Biochemist: The target is a YbaB/EbfC family nucleoid-associated protein from Glycomyces: MSDSSEAMQARTREIERMAAEARGEAVSEHGEVRVVAAAGGRIEELDLRMSAFELSGLELGELIVSTLRSAESQLDAQLTSAIQAAMGSLGAFTTEEEGR

The starting nanobody, numbered sequentially along its chain, is: QVKLEESGGGLVQAGGSLRLSCAASGSTFTIQLMGWFRQAPGKEREFVADIILVNGNTYYADSVKGRFTIYRDNYKNTVYLQMNSLKPEDTAVYYCNALDLRYLAGYWGQGTQVTVSS

Co-folded model of the target and the binder:
């Protein structure tokens, strides 16, 4: 009982720790923009190469936004993987058929 | 930002069944994990079941495997817990939980009482 509760608290802390470490990265098609997104709604890195400044302000703004959204999608994938890994490490998923 | 509302609790005889519902409202787009915990009087809150919303994968505490089934209805932002073959030991307040790890946020409902009489 108390061991089960401690195991659940450890699982929750591990999920939270993995979430805090998760990152999503994206680079625009021609390498002009690189974005790294982190949990908490943070943009951790926004790198612009010289080629980014050959774009109009409107074009660059649109490229930054699209690259950020791609980075956020990668972050979401990392978070889902972290949850699945944490759940798998706590116990095997079993079915009735394996009990035959 | 996210509100969770449980329903479906009540009094049932041992061997009976109940279905709990948890409706999520508000900014629910980034919730990755929903589930159920329970707390009996004088005991610590314990895990019952989880479901990953994006792929439907489920996980159960050993004490409820084979008796309880968690499932989702993404159209209504609702998660259900079907509880079969109920035992007096299942008597507890059942809490819905949701995790939004993109924003490092966890949400809890107010709880719904389940009482199983012998």
């Amino acid at each position: 009982m108390s061991d089960s509760s401690e195991a659940m608290q450890a699982r929750t802390r591990e999920i939270e720790r993995m979430a805090a470490e998760a990152r999503g990265e994206a680079v625009s098609e021609h390498g002009e923009v690189r974005v790294v997104a982190a949990a908490g709604g943070r943009i951790e890195e926004l790198d612009l190469r010289m080629s980014a400044f050959e774009l109009s302000g409107l074009e660059l703004g649109e490229l930054i936004v699209s690259t950020l959204r791609s980075a956020e999608s990668q972050l979401d994938a990392q978070l889902t993987s972290a949850i699945q890994a944490a759940m798998g490490s706590l116990g095997a998923f079993t079915t009735e058929e394996e009990g035959r | 930002q996210v509100k969770l509302e449980e329903s479906g609790g009540g009094l049932v005889q041992a061997g009976g069944s109940l279905r709990l519902s948890c409706a999520a409202s508000g900014s629910t787009f980034t919730i990755q994990l929903m589930g159920w915990f329970r707390q009996a009087p004088g005991k610590e809150r314990e895990f019952v079941a989880d479901i990953i919303l994006v792929n439907g994968n489920t996980y159960y505490a050993d004490s409820v495997k084979g008796r309880f089934t968690i499932y989702r209805d993404n159209y209504k932002n609702t998660v259900y817990l079907q509880m079969n073959s109920l035992k007096p030991e299942d008597t507890a307040v059942y809490y819905c939980n949701a995790l939004d790890l993109r924003y490092l946020a966890g949400y809890w409902g107010q709880g719904t009482q389940v009482t199983v009489s012998s």

Structural biologist: All structures and binding effects here are computed, and only experiments could confirm them.

Biochemist: What does N57I+T58S do in the binder's CDR2?

Structural biologist: It is predicted to be advantageous and becomes the running best. T58 had no stable contact, whereas S58 forms a backbone-to-backbone hydrogen bond with target T95. I57 grazes target Q84, as asparagine did, and also T94. The backbone pairing may outweigh binder F47 losing target M8, though neither mutation is tested alone.

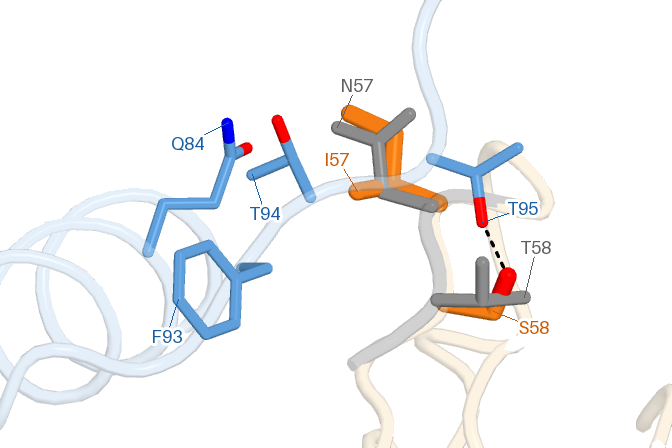
N57I+T58S near target Q84, T94 and T95, with old side chains gray, new ones orange and target residues blue. Only one of the repeated predictions is pictured each time, with dashes for its possible hydrogen bonds; the discussion ignores those that don't recur across predictions.

Biochemist: How about Q32V+L101F, in CDR1 and CDR3?

Structural biologist: The pair is expected to hurt badly. Q32 rested against target I83, and L101 against the hydrophobic side chains of I15, L79 and I83. The variant has no reliable docked position, so its contacts cannot tell us why.

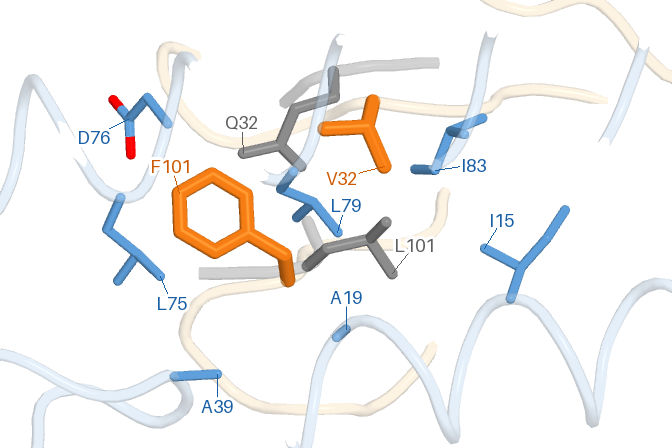
Q32V+L101F with target I15, L79 and I83.

Biochemist: And L33T+L101F?

Structural biologist: That is predicted to bind worse. T33 keeps the leucine's contact with target I83. F101 retains I15 and I83 but trades L79 for T12 and E16, while binder R102 loses its backbone bond to G41 and L104 leaves G40. The ring may fit poorly enough to displace its neighbors.

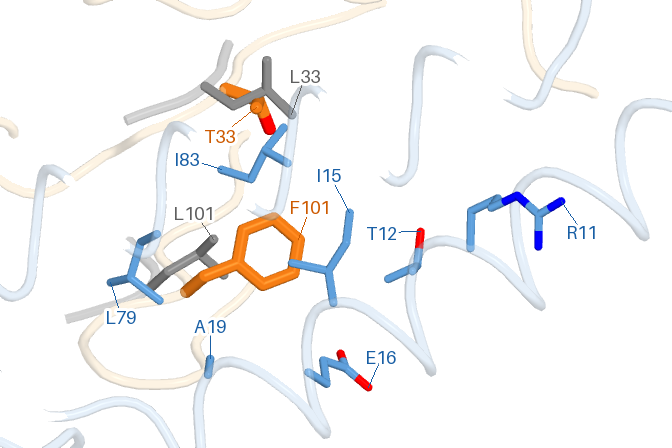
L33T+L101F with target T12, I15, E16, L79 and I83.

Biochemist: What happens with Y59G+L101E?

Structural biologist: It is predicted to be severely damaging, and no convincing complex emerges. Glycine removes the CDR2 ring that lay against target M87, F93 and T94. Glutamate puts a charge where leucine met I15, L79 and I83. Either could plausibly undermine hydrophobic packing.

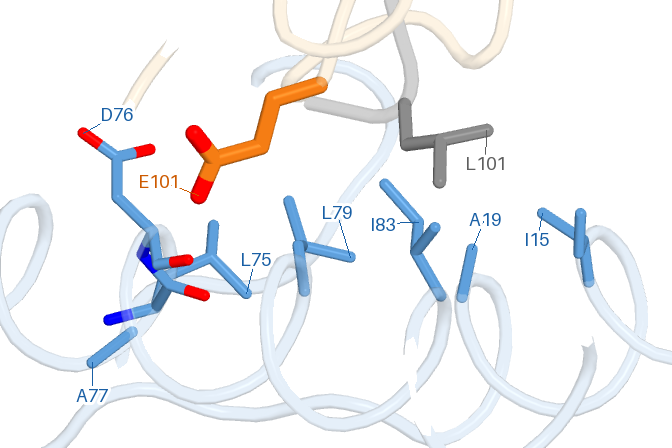
L101E near target I15, L79 and I83, with the variant laid onto the earlier design's pose.

Biochemist: What about Y59R+R102W?

Structural biologist: Predicted binding is far worse, with no dependable placement. In CDR3, R102 made salt bridges with target E72 and D76, and backbone hydrogen bonds with G40 and G41. Tryptophan cannot supply that charge, and arginine may be a poor substitute for Y59 against M87.

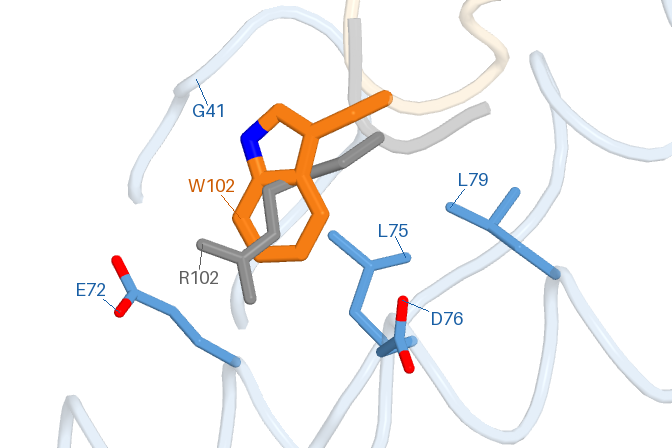
R102W with target G41, E72, L75, D76 and L79.

Biochemist: How does R102K+Y103K fare?

Structural biologist: It is expected to hurt. K102 preserves the salt bridges and the G40 bond and packs against target L75, D76 and L79, but loses the G41 bond. K103 gives up the tyrosine's contact with G41. The binder shifts, with Q32 leaving target I83 and L104 leaving G40, so keeping the charge does not guarantee the fit.

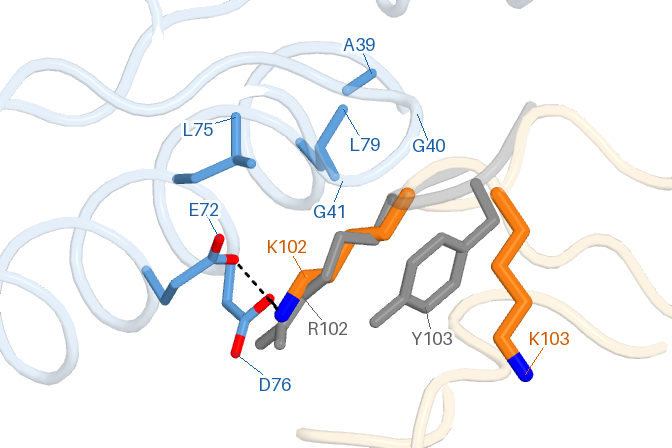
R102K+Y103K with target G40, G41, E72 and D76.

Biochemist: What does N55V+R102V do?

Structural biologist: This variant is predicted to bind worse. In CDR2, N55 hydrogen-bonded to target Q84, which valine only brushes. V102 keeps both backbone bonds and lies against E72, L75 and D76, without salt bridges. The binder moves, Q32 bonds to target D76, and I57 packs against Q84 and T95, apparently too little compensation for the lost polar pairings.

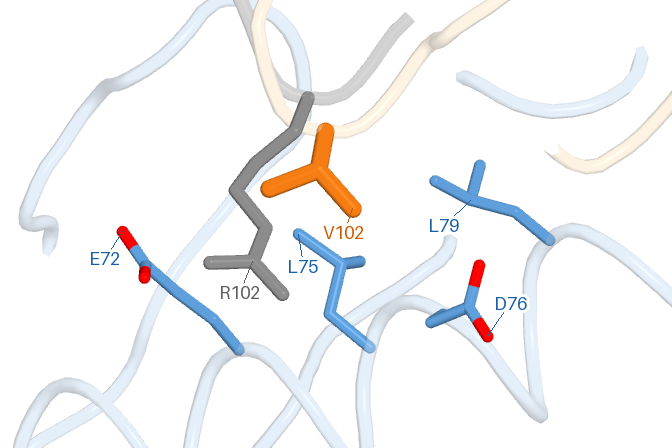
R102V with target E72, L75, D76 and L79.

Biochemist: And the step I57P+Y103L?

Structural biologist: It is predicted to be very damaging and yields no trustworthy pose. I57 only skimmed target Q84 and T94, and Y103 lay against G41, so the old contacts explain little. Proline might distort the backbone beside S58.

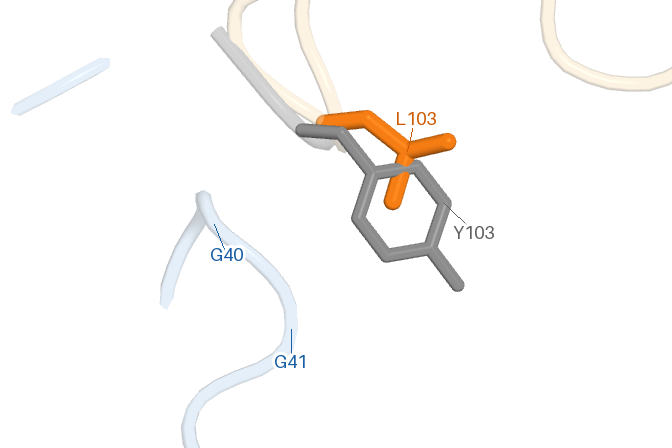
Y103L with target G40 and G41.

Biochemist: What comes of D50K+R102K?

Structural biologist: The prediction is much worse binding, without a credible complex. In CDR2, D50 formed a salt bridge with target R11 and touched M87, so lysine there could repel R11. K102 kept its salt bridges in an earlier step, which casts suspicion on K50 without isolating it.

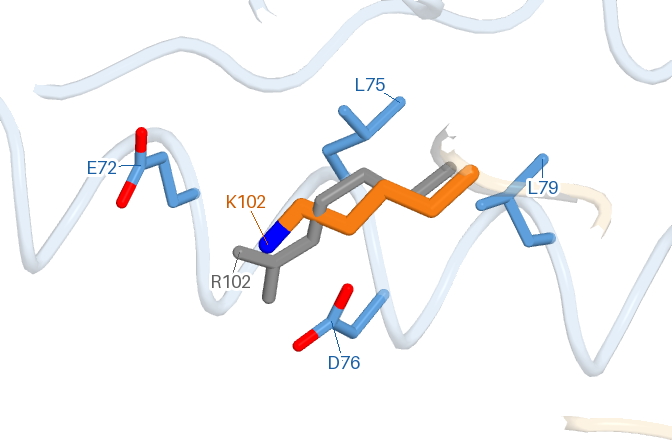
R102K with target E72, L75, D76 and L79.

Biochemist: How about S58T+L101I?

Structural biologist: These are expected to hurt. Restoring threonine replaces the backbone bond to target T95 with glancing contacts at M87, T94 and T95. I101 keeps the leucine's partners and adds A19, while binder I52, V54 and I57 gain packing on M87, T80 and Q84, respectively. The lost backbone pairing may matter more, although isoleucine's branching could also cost something.

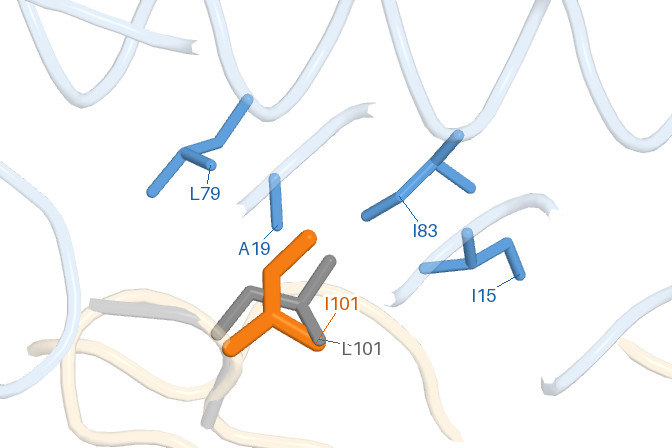
L101I with target I15, A19, L79 and I83.

Biochemist: What about Q32N+G106E?

Structural biologist: It is expected to help, and joins the first step's mutations in the running best. N32 only grazes target L79 and I83, where glutamine packed against I83. In CDR3, G106 had no lasting contact, but E106 touches and hydrogen-bonds to target T12. In the framework, E44 and the R45 backbone bond to Q9, and F47 regains M8. These additions may explain the gain.

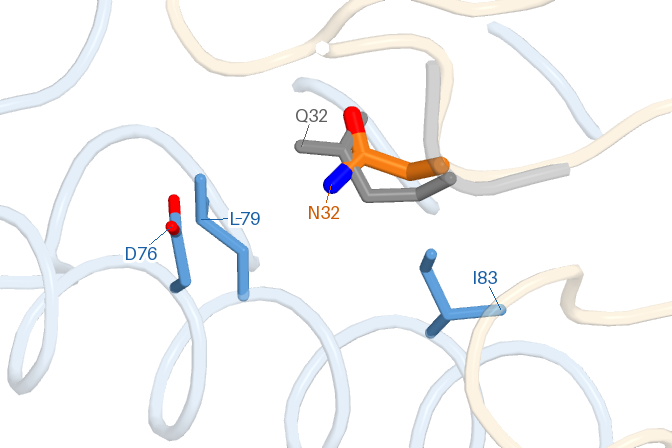
Q32N with target D76, L79 and I83.

Biochemist: What is the effect of L99G+L104R?

Structural biologist: It is predicted to be highly damaging, leaving the binder's position uncertain. These CDR3 leucines made close contacts, L99 with target I15 and L104 with A39 and G40. Glycine removes a side chain and loosens the loop, while arginine may be too long and polar for its site.

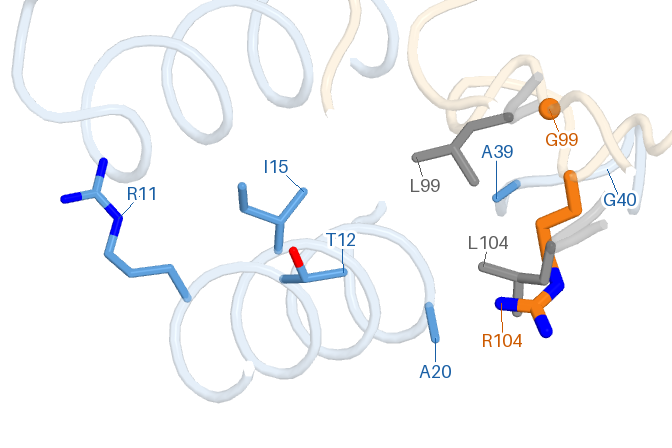
L99G+L104R with target I15, A39 and G40.

Biochemist: And L33Q+Y59K?

Structural biologist: That pair is predicted to bind worse. Q33 still meets target I83, and K59 keeps M87 while exchanging A92 for E98. The binder repositions and W108 gains target M8, but the framework bonds to Q9 and F47's contact with M8 disappear. Those losses may contribute.

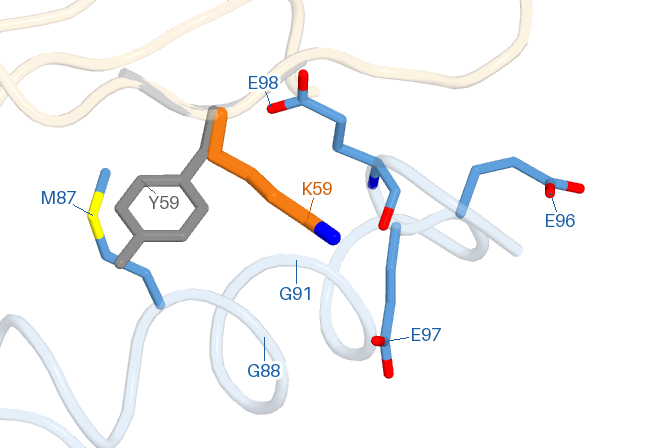
Y59K near target M87 and E98, with the old binder laid onto the new pose.

Biochemist: What happens with D50S+Y103R?

Structural biologist: It is predicted to be advantageous and is carried forward as the running best. S50 loses the salt bridge to target R11 and just brushes M87, while R103 loses the G41 contact and finds no steady partner. The binder shifts: F37 moves from target R11 to M8, Y60 gains F93, and L104 gains A19, although the Q9 bonds go. The benefit may lie in this rearranged hydrophobic packing.

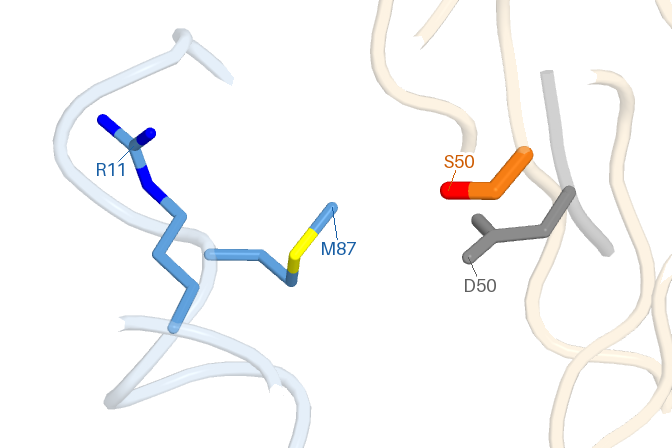
D50S with target R11 and M87.

Biochemist: How does Y59W+R102P fare?

Structural biologist: It is expected to hurt greatly. W59 keeps target M87 and A92, adds Q84 and bonds to the M87 backbone, but leaves L90 and G91. P102 retains the G40 backbone bond and touches L79, yet forfeits the E72 and D76 salt bridges. The pose changes and binder F47 loses target M87, so both ends of the interface may suffer.

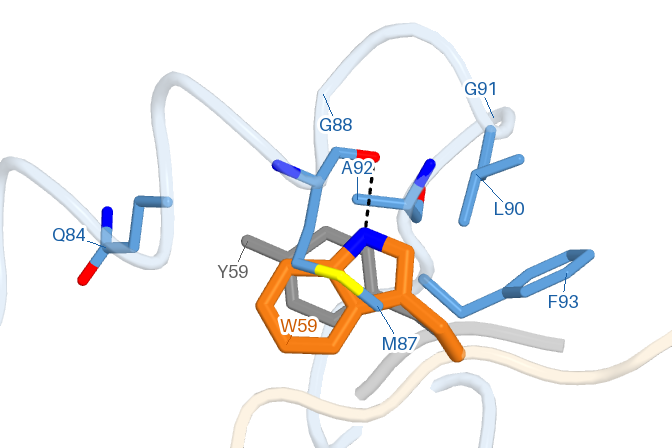
Y59W with target Q84, M87, L90, G91 and A92.

Biochemist: What about I57Q+E106D?

Structural biologist: Predicted binding is worse. Q57 swaps isoleucine's packing on target A92 for a hydrogen bond to Q84, but binder N55 loses its own bond to Q84, Y59 loses A92 and Y60 loses F93. Glutamine may simply take over an existing bond at the expense of packing. By now E106 sits near the like-charged target E16, and aspartate does too.

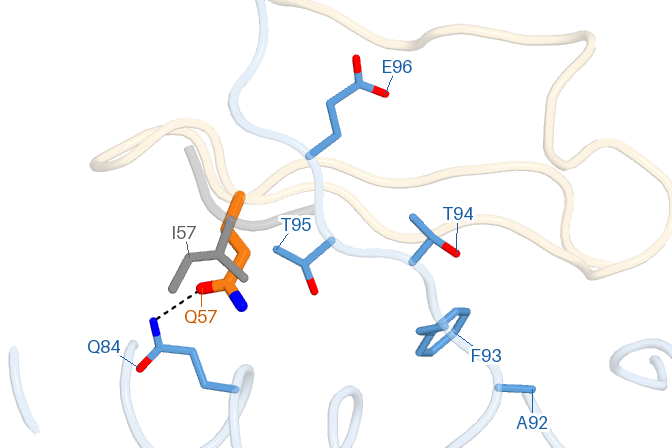
I57Q with target Q84, A92 and F93.

Biochemist: Which design is best overall?

Structural biologist: The one carrying Q32N+D50S+N57I+T58S+Y103R+G106E. It is predicted to bind far better than the start, with moderate confidence in the modelled interface.

Its sequence is: QVKLEESGGGLVQAGGSLRLSCAASGSTFTINLMGWFRQAPGKEREFVASIILVNGISYYADSVKGRFTIYRDNYKNTVYLQMNSLKPEDTAVYYCNALDLRRLAEYWGQGTQVTVSS

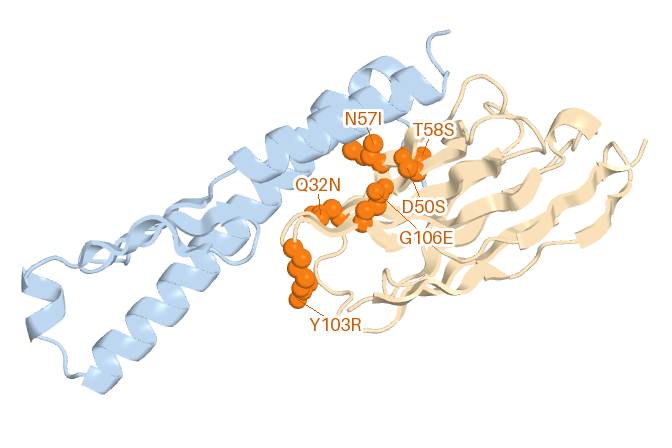
The whole final complex, with the target pale blue, the binder pale orange and side chains that differ from the start as orange spheres.

Biochemist: What does this target want from a binder?

Structural biologist: The predictions favor hydrophobic coverage of its helices, anchored by polar contacts, though paired mutations make individual preferences tentative. In CDR3, they favor leucine at 101 against target I15, A19, L79 and I83, and at 104 against A19 and A39. Arginine at 102 pairs with the acidic E72 and D76 while its backbone bonds to G40.

Binder L33 and I52 cover target I83, N55 bonds to Q84, and I57 meets A92. Serine at 58 pairs through its backbone with the target's loop, now at F93, and tyrosine at 59 covers M87 through A92. The framework contributes too: F37 and F47 meet target M8, F47 also reaches M87 and L90, Y60 and K65 lie against F93, and E44 bonds to S5.

The predictions argue against charge or a bulky ring at 101, replacing Y59 or R102, proline at 57, lysine at 50, and giving up L99 and L104 together. They accept a small serine at 50, without the R11 salt bridge, and arginine at 103, in a design whose packing improves elsewhere. The acid at 106 remains near target E16, a possible repulsion that these steps leave unresolved.